The starting design is a 67-residue minibinder that lies along an exposed strand of its target, a polyketide cyclase from Alphaproteobacteria.

Target sequence: MTIKLPKAIEAYFEADRTGSPDAIAATFTENGAVKDKGKTHKGREAIHAWMADEAQQYSYTVEPFLITTENGKTQVTAHAAGDFPGSPIDLRFFFVLASDKVADWRSPYDTVS

Starting binder sequence: EYVTVSVANYNGERLAIYPKDFAKKLEKRGITFETDDDGNIDVTIPKKELNEIFKEFGMPYYSDFLQ

Here is the predicted structure of the unmutated complex.
């Protein structure tokens, strides 16, 4: 069963399933940002590098099952399962969208710095 | 104070929330919702009510990341 996602978020998760840093970076706006583990990766080149490091660490699946939207902010809750510590787990991802691209993405593992 | 929520089944490992169980929580509260052809639930609900439902499912509730 596939949840109905905004086009930009659907493209993000499709790209994430490929594990391709180029594909993931392309789902963001030119000045898009990723916030993960207390670090901000801004722009497609930085996002590409971030995903290249992330993609080699664990093998996993992510399946969205709940989406909430408030004042243009979108939160997606997904079931993540793989060979990472703590698997399986439900994670919540934060998206800000601009047109059909992701302008801001915050990892469930991000900490406020 | 309202949020729009969509809930769907995921075919695979155990899910924290299934649409049918979510719908029961909504019906108990008298909250009207939409169901599409795939069985997905769509609803606009007060944030407070959503957090009570999340608590019943043992999920991190919505307000934890508004801060």
């Amino acid at each position: 069963m596939t949840i109905k996602l905004p086009k930009a978020i659907e493209a993000y998760f499709e790209a994430d399933r490929t594990g391709s840093p180029d594909a993931i970076a392309a789902t963001f706006t030119e000045n898009g940002a990723v916030k993960d583990k207390g670090k901000t990766h801004k722009g497609r080149e930085a996002i590409h590098a971030w995903m290249a490091d992330e993609a080699q660490q664990y093998s996993y699946t992510v399946e969205p099952f709940l989406i909430t939207t408030e004042n243009g902010k979108t939160q997606v809750t997904a079931h993540a399962a793989g060979d990472f510590p703590g698997s399986p787990i439900d994670l919540r991802f934060f998206f800000v969208l601009a047109s059909d691209k992701v302008a801001d993405w915050r990892s469930p593992y991000d900490t406020v710095s | 104070e309202y949020v729009t929520v969509s809930v769907a089944n995921y075919n695979g490992e155990r899910l924290a929330i299934y649409p049918k169980d979510f719908a029961k929580k909504l019906e108990k509260r008298g909250i009207t919702f939409e169901t599409d052809d795939d069985g997905n639930i769509d609803v606009t609900i007060p944030k407070k009510e959503l957090n009570e439902i999340f608590k019943e499912f043992g999920m991190p509730y919505y307000s934890d990341f508004l801060q």

The binder's first strand pairs with the target's backbone at Phe65, Ile67 and Thr69, while binder Val5, Val7 and Phe54 rest on target Leu66. Near the binder's C-terminus, its own Phe65 lies against target Gln75, Arg92 and Phe94. All structures and effects on binding here come from computation, not experiment. Mutations always refer to the binder, and the parent is the best design so far.

Problem: Rate R14P, F65Y and L66P together: do they help, hurt or make no difference?

Solution: They help, by prediction, and this variant becomes the parent. Binder Tyr65 keeps target Phe94, trades Gln75 and Arg92 for Lys73, Phe95, Val96, Asp104 and Arg106, and hydrogen-bonds to Asp104 and the Phe94 backbone. Binder Leu66 only grazed target Glu70, whereas Pro66 sits on Phe94 and Arg106. These gains plausibly outweigh the backbone hydrogen bond to target His79 that goes with Arg14.

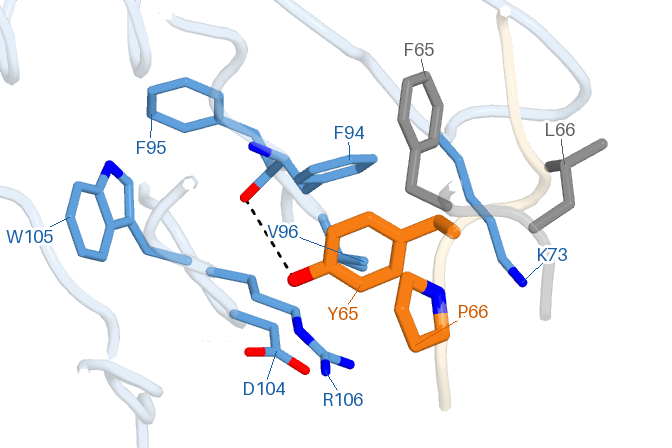
F65Y and L66P near target Phe94, Asp104 and Arg106, with the old binder overlaid on the new pose: old side chains gray, new ones orange, target residues blue. These views use one predicted model apiece and draw its polar contacts as dashes; the text follows the consensus of the predictions, so the two can differ.

Problem: I need a binder at least as good as the parent. Does the K47N, Y61F, D64S variant clear that bar?

Solution: No, it is predicted to fall far short, and it has no reliable pose. Ser64 removes a negative charge near target Glu70, but neutral Asn47 cannot keep Lys47's salt bridge to that residue, a possible cause. Binder Tyr61 bonded to target Arg92 through its backbone, which phenylalanine shares.

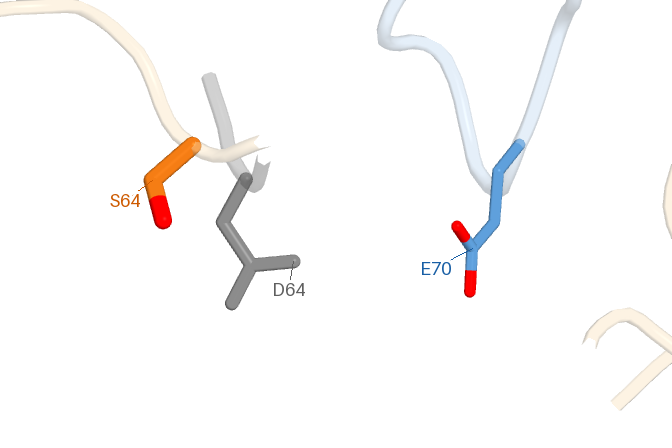
D64S beside target Glu70.

Problem: Is there any binding benefit from Y10V, E13V and S63Q?

Solution: Yes, a predicted benefit, and all three carry forward. Binder Val10 keeps target Glu63 but loses the tyrosine's contacts with Met1 and Phe65. Val13 still touches target His79, and Gln63 retains the backbone hydrogen bond to target Gln75. Elsewhere, binder Leu15 leaves target His79 and Tyr65 leaves target Arg106, so the contacts do not explain the gain.

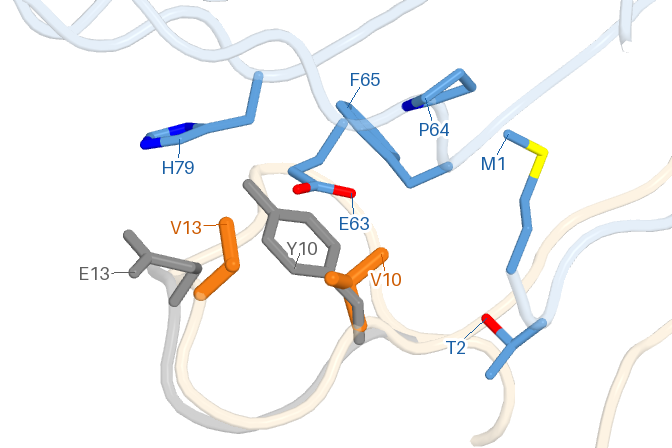
Y10V and E13V with target Met1, Glu63, Phe65 and His79.

Problem: How do V5Y, A16Y and P66V rate: helpful, harmful or neutral?

Solution: Very harmful, in the prediction, with the binder's placement left uncertain. In the parent, Val5 fits against target Leu66 and Thr68, Ala16 skims target Phe65 and Asp90, and Pro66 lies on target Phe94 and Arg106. The bulky tyrosines may crowd the interface, and losing proline may loosen the C-terminal loop.

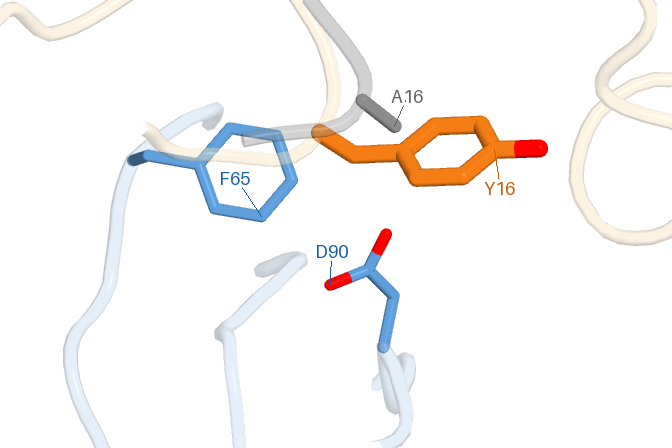
A16Y near target Phe65 and Asp90, overlaid on the parent's pose.

Problem: Does a variant with S6I, V13R and L50Y at least match the parent?

Solution: No, its predicted binding is far weaker. Binder Ile6 keeps the backbone pairing with target Ile67 and adds Ile3, and Arg13 reaches beyond target His79 to Pro88. Tyr50 hydrogen-bonds to target Thr68, which leucine scarcely reached. However, binder Val5 and Val7 both lose target Leu66, and Val5 also loses Thr68. The new contacts seem a poor exchange for that central packing.

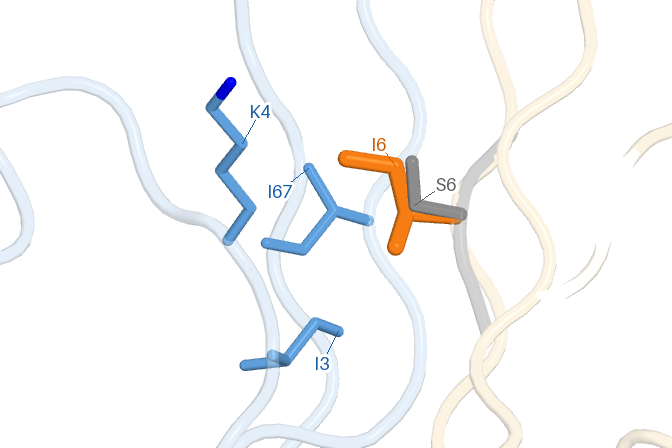
S6I with target Ile3, Lys4 and Ile67.

Problem: Does binding gain anything from L15I, L50D and F54H?

Solution: Nothing. They are a large predicted liability, and no dependable complex emerges. Binder Leu15 lay on target Phe65, Phe54 covered target Leu66, and Leu50 was just within reach of target Thr68. Histidine is a more polar partner for a leucine, and aspartate is costly to bury, so the packing or the binder's helix may suffer.

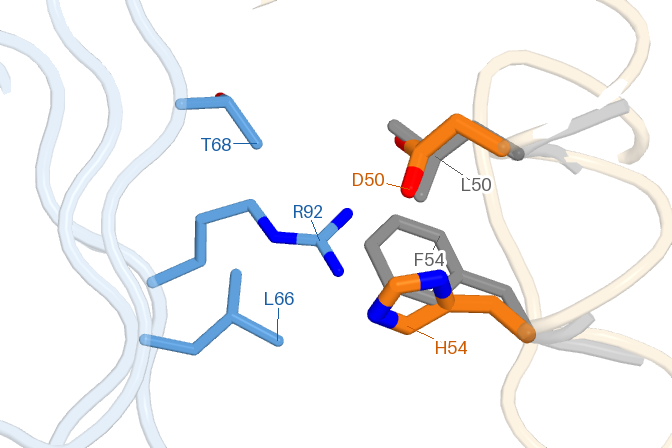
F54H and L50D near target Leu66 and Thr68, overlaid on the parent's pose.

Problem: Rate the combination V5T, V13I and M59E: help, harm or neither?

Solution: Heavy predicted harm, with no trustworthy pose. Threonine has valine's shape but brings a hydroxyl to where binder Val5 met target Leu66 and Thr68. Ile13 only slightly enlarges the side chain at target His79, while Glu59 puts a charge where methionine brushed target Thr77 and Arg92. Either increase in polarity could be responsible.

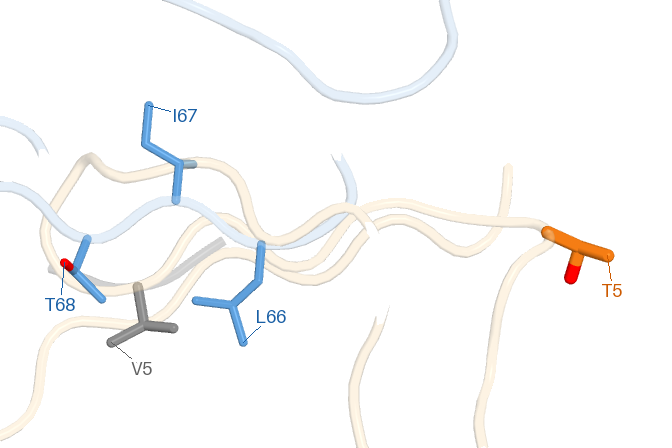
V5T by target Leu66, Ile67 and Thr68, overlaid on the parent's pose.

Problem: I want nothing weaker than the parent. Do V5F, P60A and Y65A qualify?

Solution: No, the prediction puts them far below it and cannot place the binder with confidence. Ala65 has neither the ring that lay on target Lys73, Phe94, Phe95 and Val96 nor the hydroxyl for Asp104. Phe5 adds bulk at target Leu66, and Ala60 relaxes a backbone that bonded to target Arg92. Any of these could contribute.

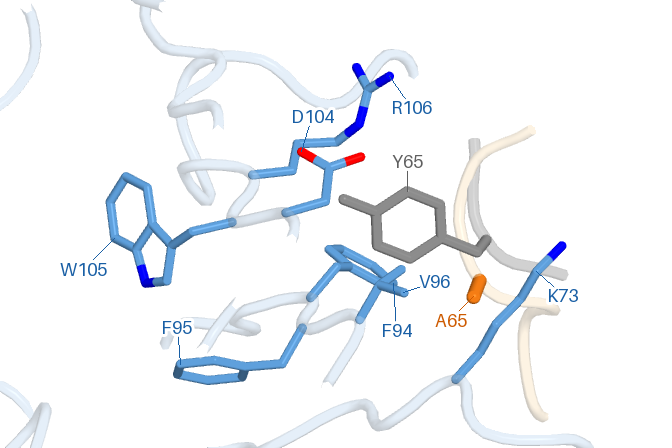
Y65A with target Lys73, Phe94, Val96 and Asp104.

Problem: Any benefit to binding from V5I, V7L and Y65G?

Solution: None. The predicted cost is large and the pose unresolved. Binder Ile5 and Leu7 remain hydrophobic but enlarge the valines that rested on target Leu66. Gly65 removes the entire side chain from the patch around target Phe94 and Asp104. That looks the harshest change, though it is not tested alone.

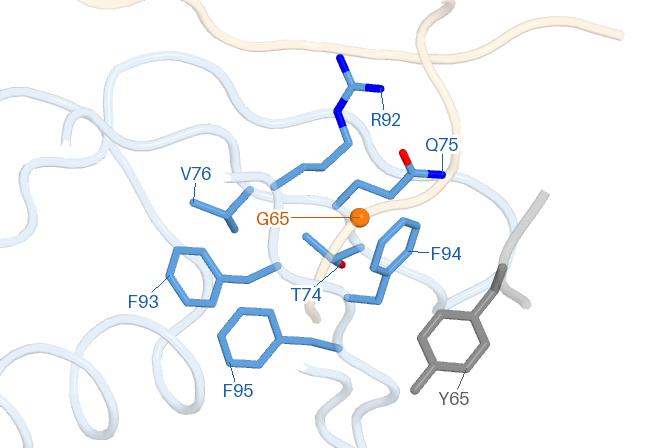
Y65G near target Gln75, Arg92 and Phe94, overlaid on the parent's pose.

Problem: Do V13E, L15D and Q63E help, hurt or leave binding unchanged?

Solution: They are predicted to hurt badly. Binder Glu13 gains a hydrogen bond to target His79, but binder Pro14 loses one. Asp15 gives up leucine's packing on target Phe65 and sits loosely near His79 and Asp90. Binder Glu63 holds no stable contact, forfeiting the backbone bond to target Gln75. Carboxylates probably suit these partly hydrophobic surroundings poorly.

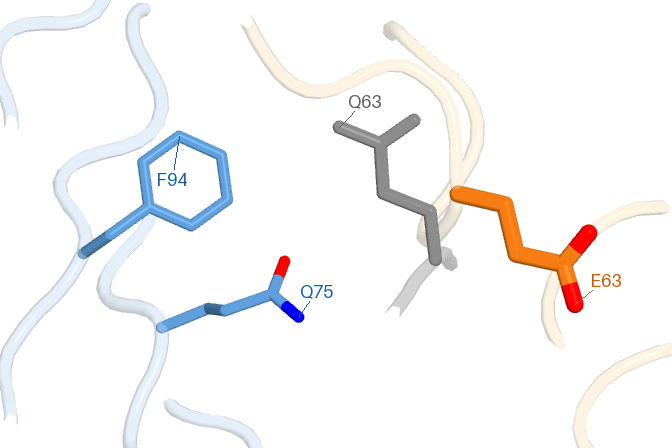
Q63E with target Gln75 and Phe94.

Problem: With the parent as the bar, does the V5F, P60Q, Y65M variant clear it?

Solution: No, it misses by a wide predicted margin, and its binding mode is unclear. Binder Met65 could offer hydrophobic contact to target Phe94 and Val96, but cannot replace tyrosine's bond to Asp104. Phe5 again puts a ring at target Leu66, and Gln60 replaces the rigid proline by target Arg92, so the blame cannot be divided.

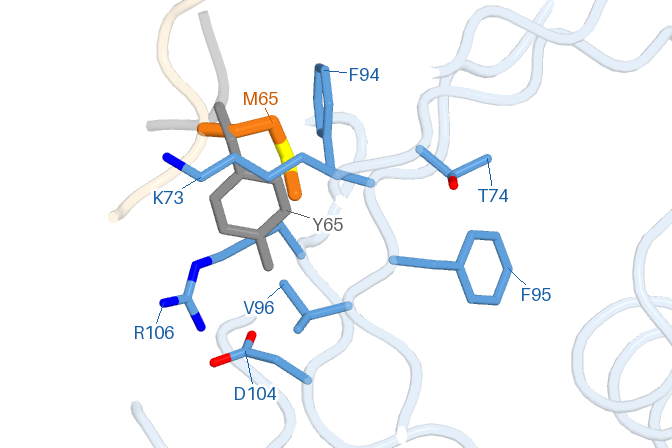
Y65M with target Lys73, Phe94, Val96 and Asp104.

Problem: Is anything gained in binding from A8L, Y61P and Q63L?

Solution: Yes, binding is predicted to improve, and this is the new parent. Binder Ala8 touched target Ile3, whereas Leu8 nestles against Leu5, Phe65 and Ile67 with the strand pairing intact. Leu63 keeps the backbone bond to target Gln75 and adds packing on Arg92, Phe94 and Tyr109. Pro61 preserves the backbone bond to target Arg92, and binder Asp64 no longer sits close to target Glu70. Added hydrophobic contact on an undisturbed backbone is a likely explanation.

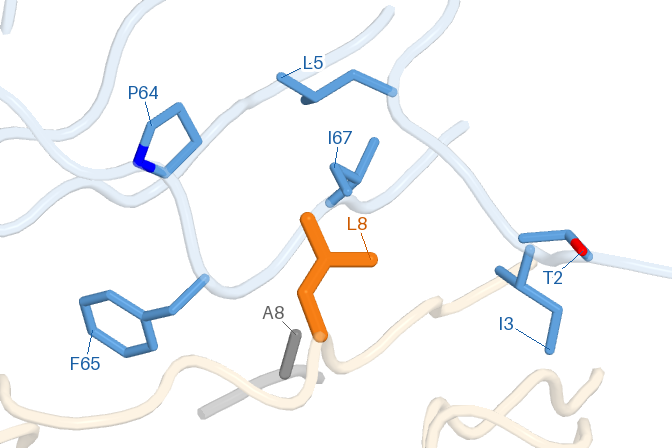
A8L with target Ile3, Leu5, Phe65 and Ile67.

Problem: Rate V7H, L63V and Y65E: helpful, harmful or neutral?

Solution: Strongly harmful, as modelled. Binder His7 adds target Phe65 to its Leu66 contact, but the shorter Val63 loses target Arg92 and Tyr109 while keeping Phe94. Glu65 retains none of tyrosine's contacts, perhaps because it lacks the ring and is repelled by target Asp104.

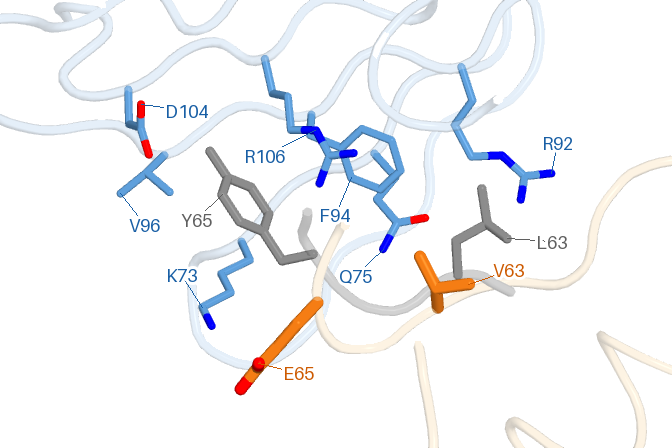
Y65E and L63V with target Arg92, Phe94, Asp104 and Arg106.

Problem: I need to keep at least the parent's binding. Will L8E, L63S and Y65F do?

Solution: No, they are expected to fall far short. Binder Glu8 bonds to the backbone of target Lys4 and touches Ile3, but abandons leucine's packing on Leu5, Phe65 and Ile67. Ser63 keeps only the backbone bond to target Gln75. Binder Phe65 preserves most of the ring contacts yet loses target Arg106 and the Asp104 hydrogen bond. Both hydrophobic packing and the hydroxyl may matter.

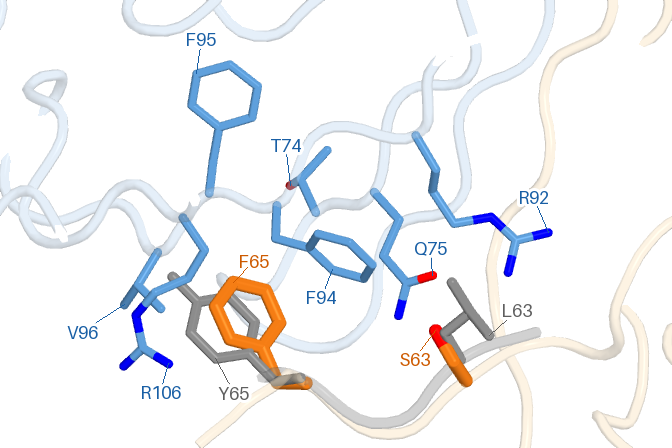
Y65F and L63S with target Gln75, Arg92, Phe94 and Arg106.

Problem: Do S6I, V10A and P14G bring any binding benefit?

Solution: None. They are a predicted liability. Binder Ile6 packs on target Ile3 and Leu5 instead of Ile67, though the backbone pairing survives. Ala10 still meets target Glu63, and Gly14, like proline, hardly touches target His79. Binder Asn11 and Gly12 gain backbone bonds to target Glu63, but Val7 loses target Leu66 and Val13 loses His79. Both variants with S6I lose that Val7 contact, hinting that isoleucine shifts the strand.

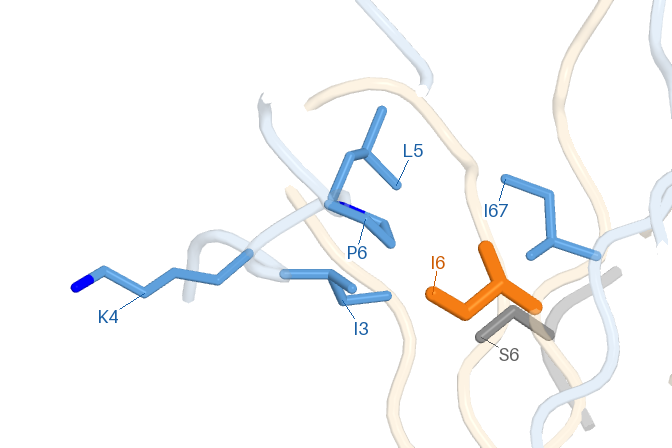
S6I with target Ile3, Leu5 and Ile67.

Problem: What is the verdict on I17W, Y65Q and P66E: help, harm or no change?

Solution: Predicted harm. Binder Trp17 extends from target Phe65 onto Leu66, while Val5 and Val7 lose Leu66, possibly displaced by the large ring. Gln65 holds only target Lys73 and Phe94. Glu66 makes no lasting contact, where proline lay on target Phe94 and Arg106 and bonded to Arg106 through its backbone.

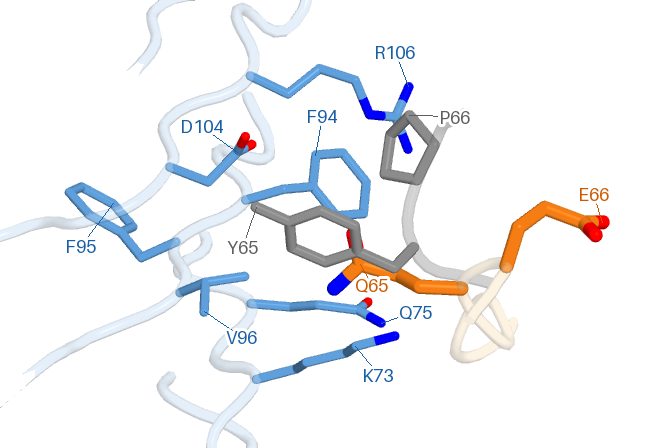
Y65Q and P66E with target Lys73, Phe94, Asp104 and Arg106.

Problem: Does the L8F, P14A, D36A variant measure up to the parent?

Solution: No, it is predicted to fall short. Binder Phe8 keeps target Leu5 and Phe65 but exchanges Ile67 for Lys4 and Pro64. Ala14 stays marginal at target His79. Ala36 loses aspartate's packing on target Thr2 and Ile3 and its hydrogen bond to the Ile3 backbone, probably loosening the hold on the target's N-terminus.

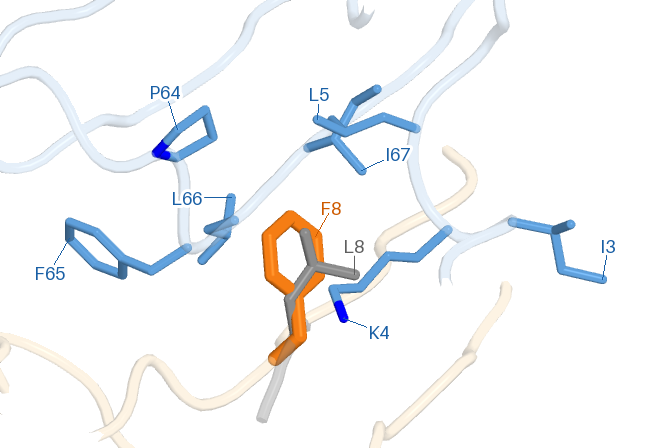
L8F with target Leu5, Pro64, Phe65 and Ile67.

The best design overall carries A8L, Y10V, E13V, R14P, Y61P, S63L, F65Y and L66P. It is predicted to bind far better than the start, with a confidently modelled interface.

Final binder sequence: EYVTVSVLNVNGVPLAIYPKDFAKKLEKRGITFETDDDGNIDVTIPKKELNEIFKEFGMPPYLDYPQ

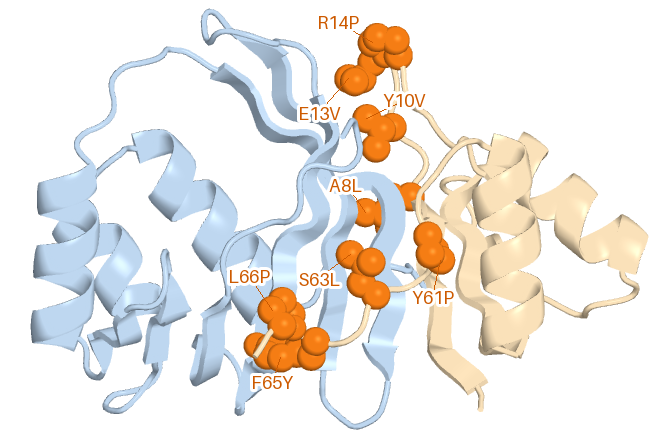
The final complex, with the target pale blue, the binder pale orange and side chains that differ from the start as orange spheres.

Since the mutations came in groups, preferences at single positions are inferences. The predictions favor a binder strand paired with target Phe65, Ile67 and Thr69, with compact valines at binder positions 5 and 7, joined by Phe54, covering target Leu66. They favor leucine at binder position 8, against target Leu5, Phe65 and Ile67, and hydrophobic Leu15 on target Phe65.

Around target Phe94, they favor binder Leu63, a rigid Pro66, and Tyr65 with its ring packed and its hydroxyl available to target Asp104. Polar support comes from binder Lys47 and Tyr62 at target Glu70, and binder Asp36 at the target Ile3 backbone. They disfavor replacing binder Val5 or Tyr65, putting acidic residues at binder positions 8, 15, 63 or 66, and adding bulk that wins peripheral contacts at the expense of the packing on target Leu66.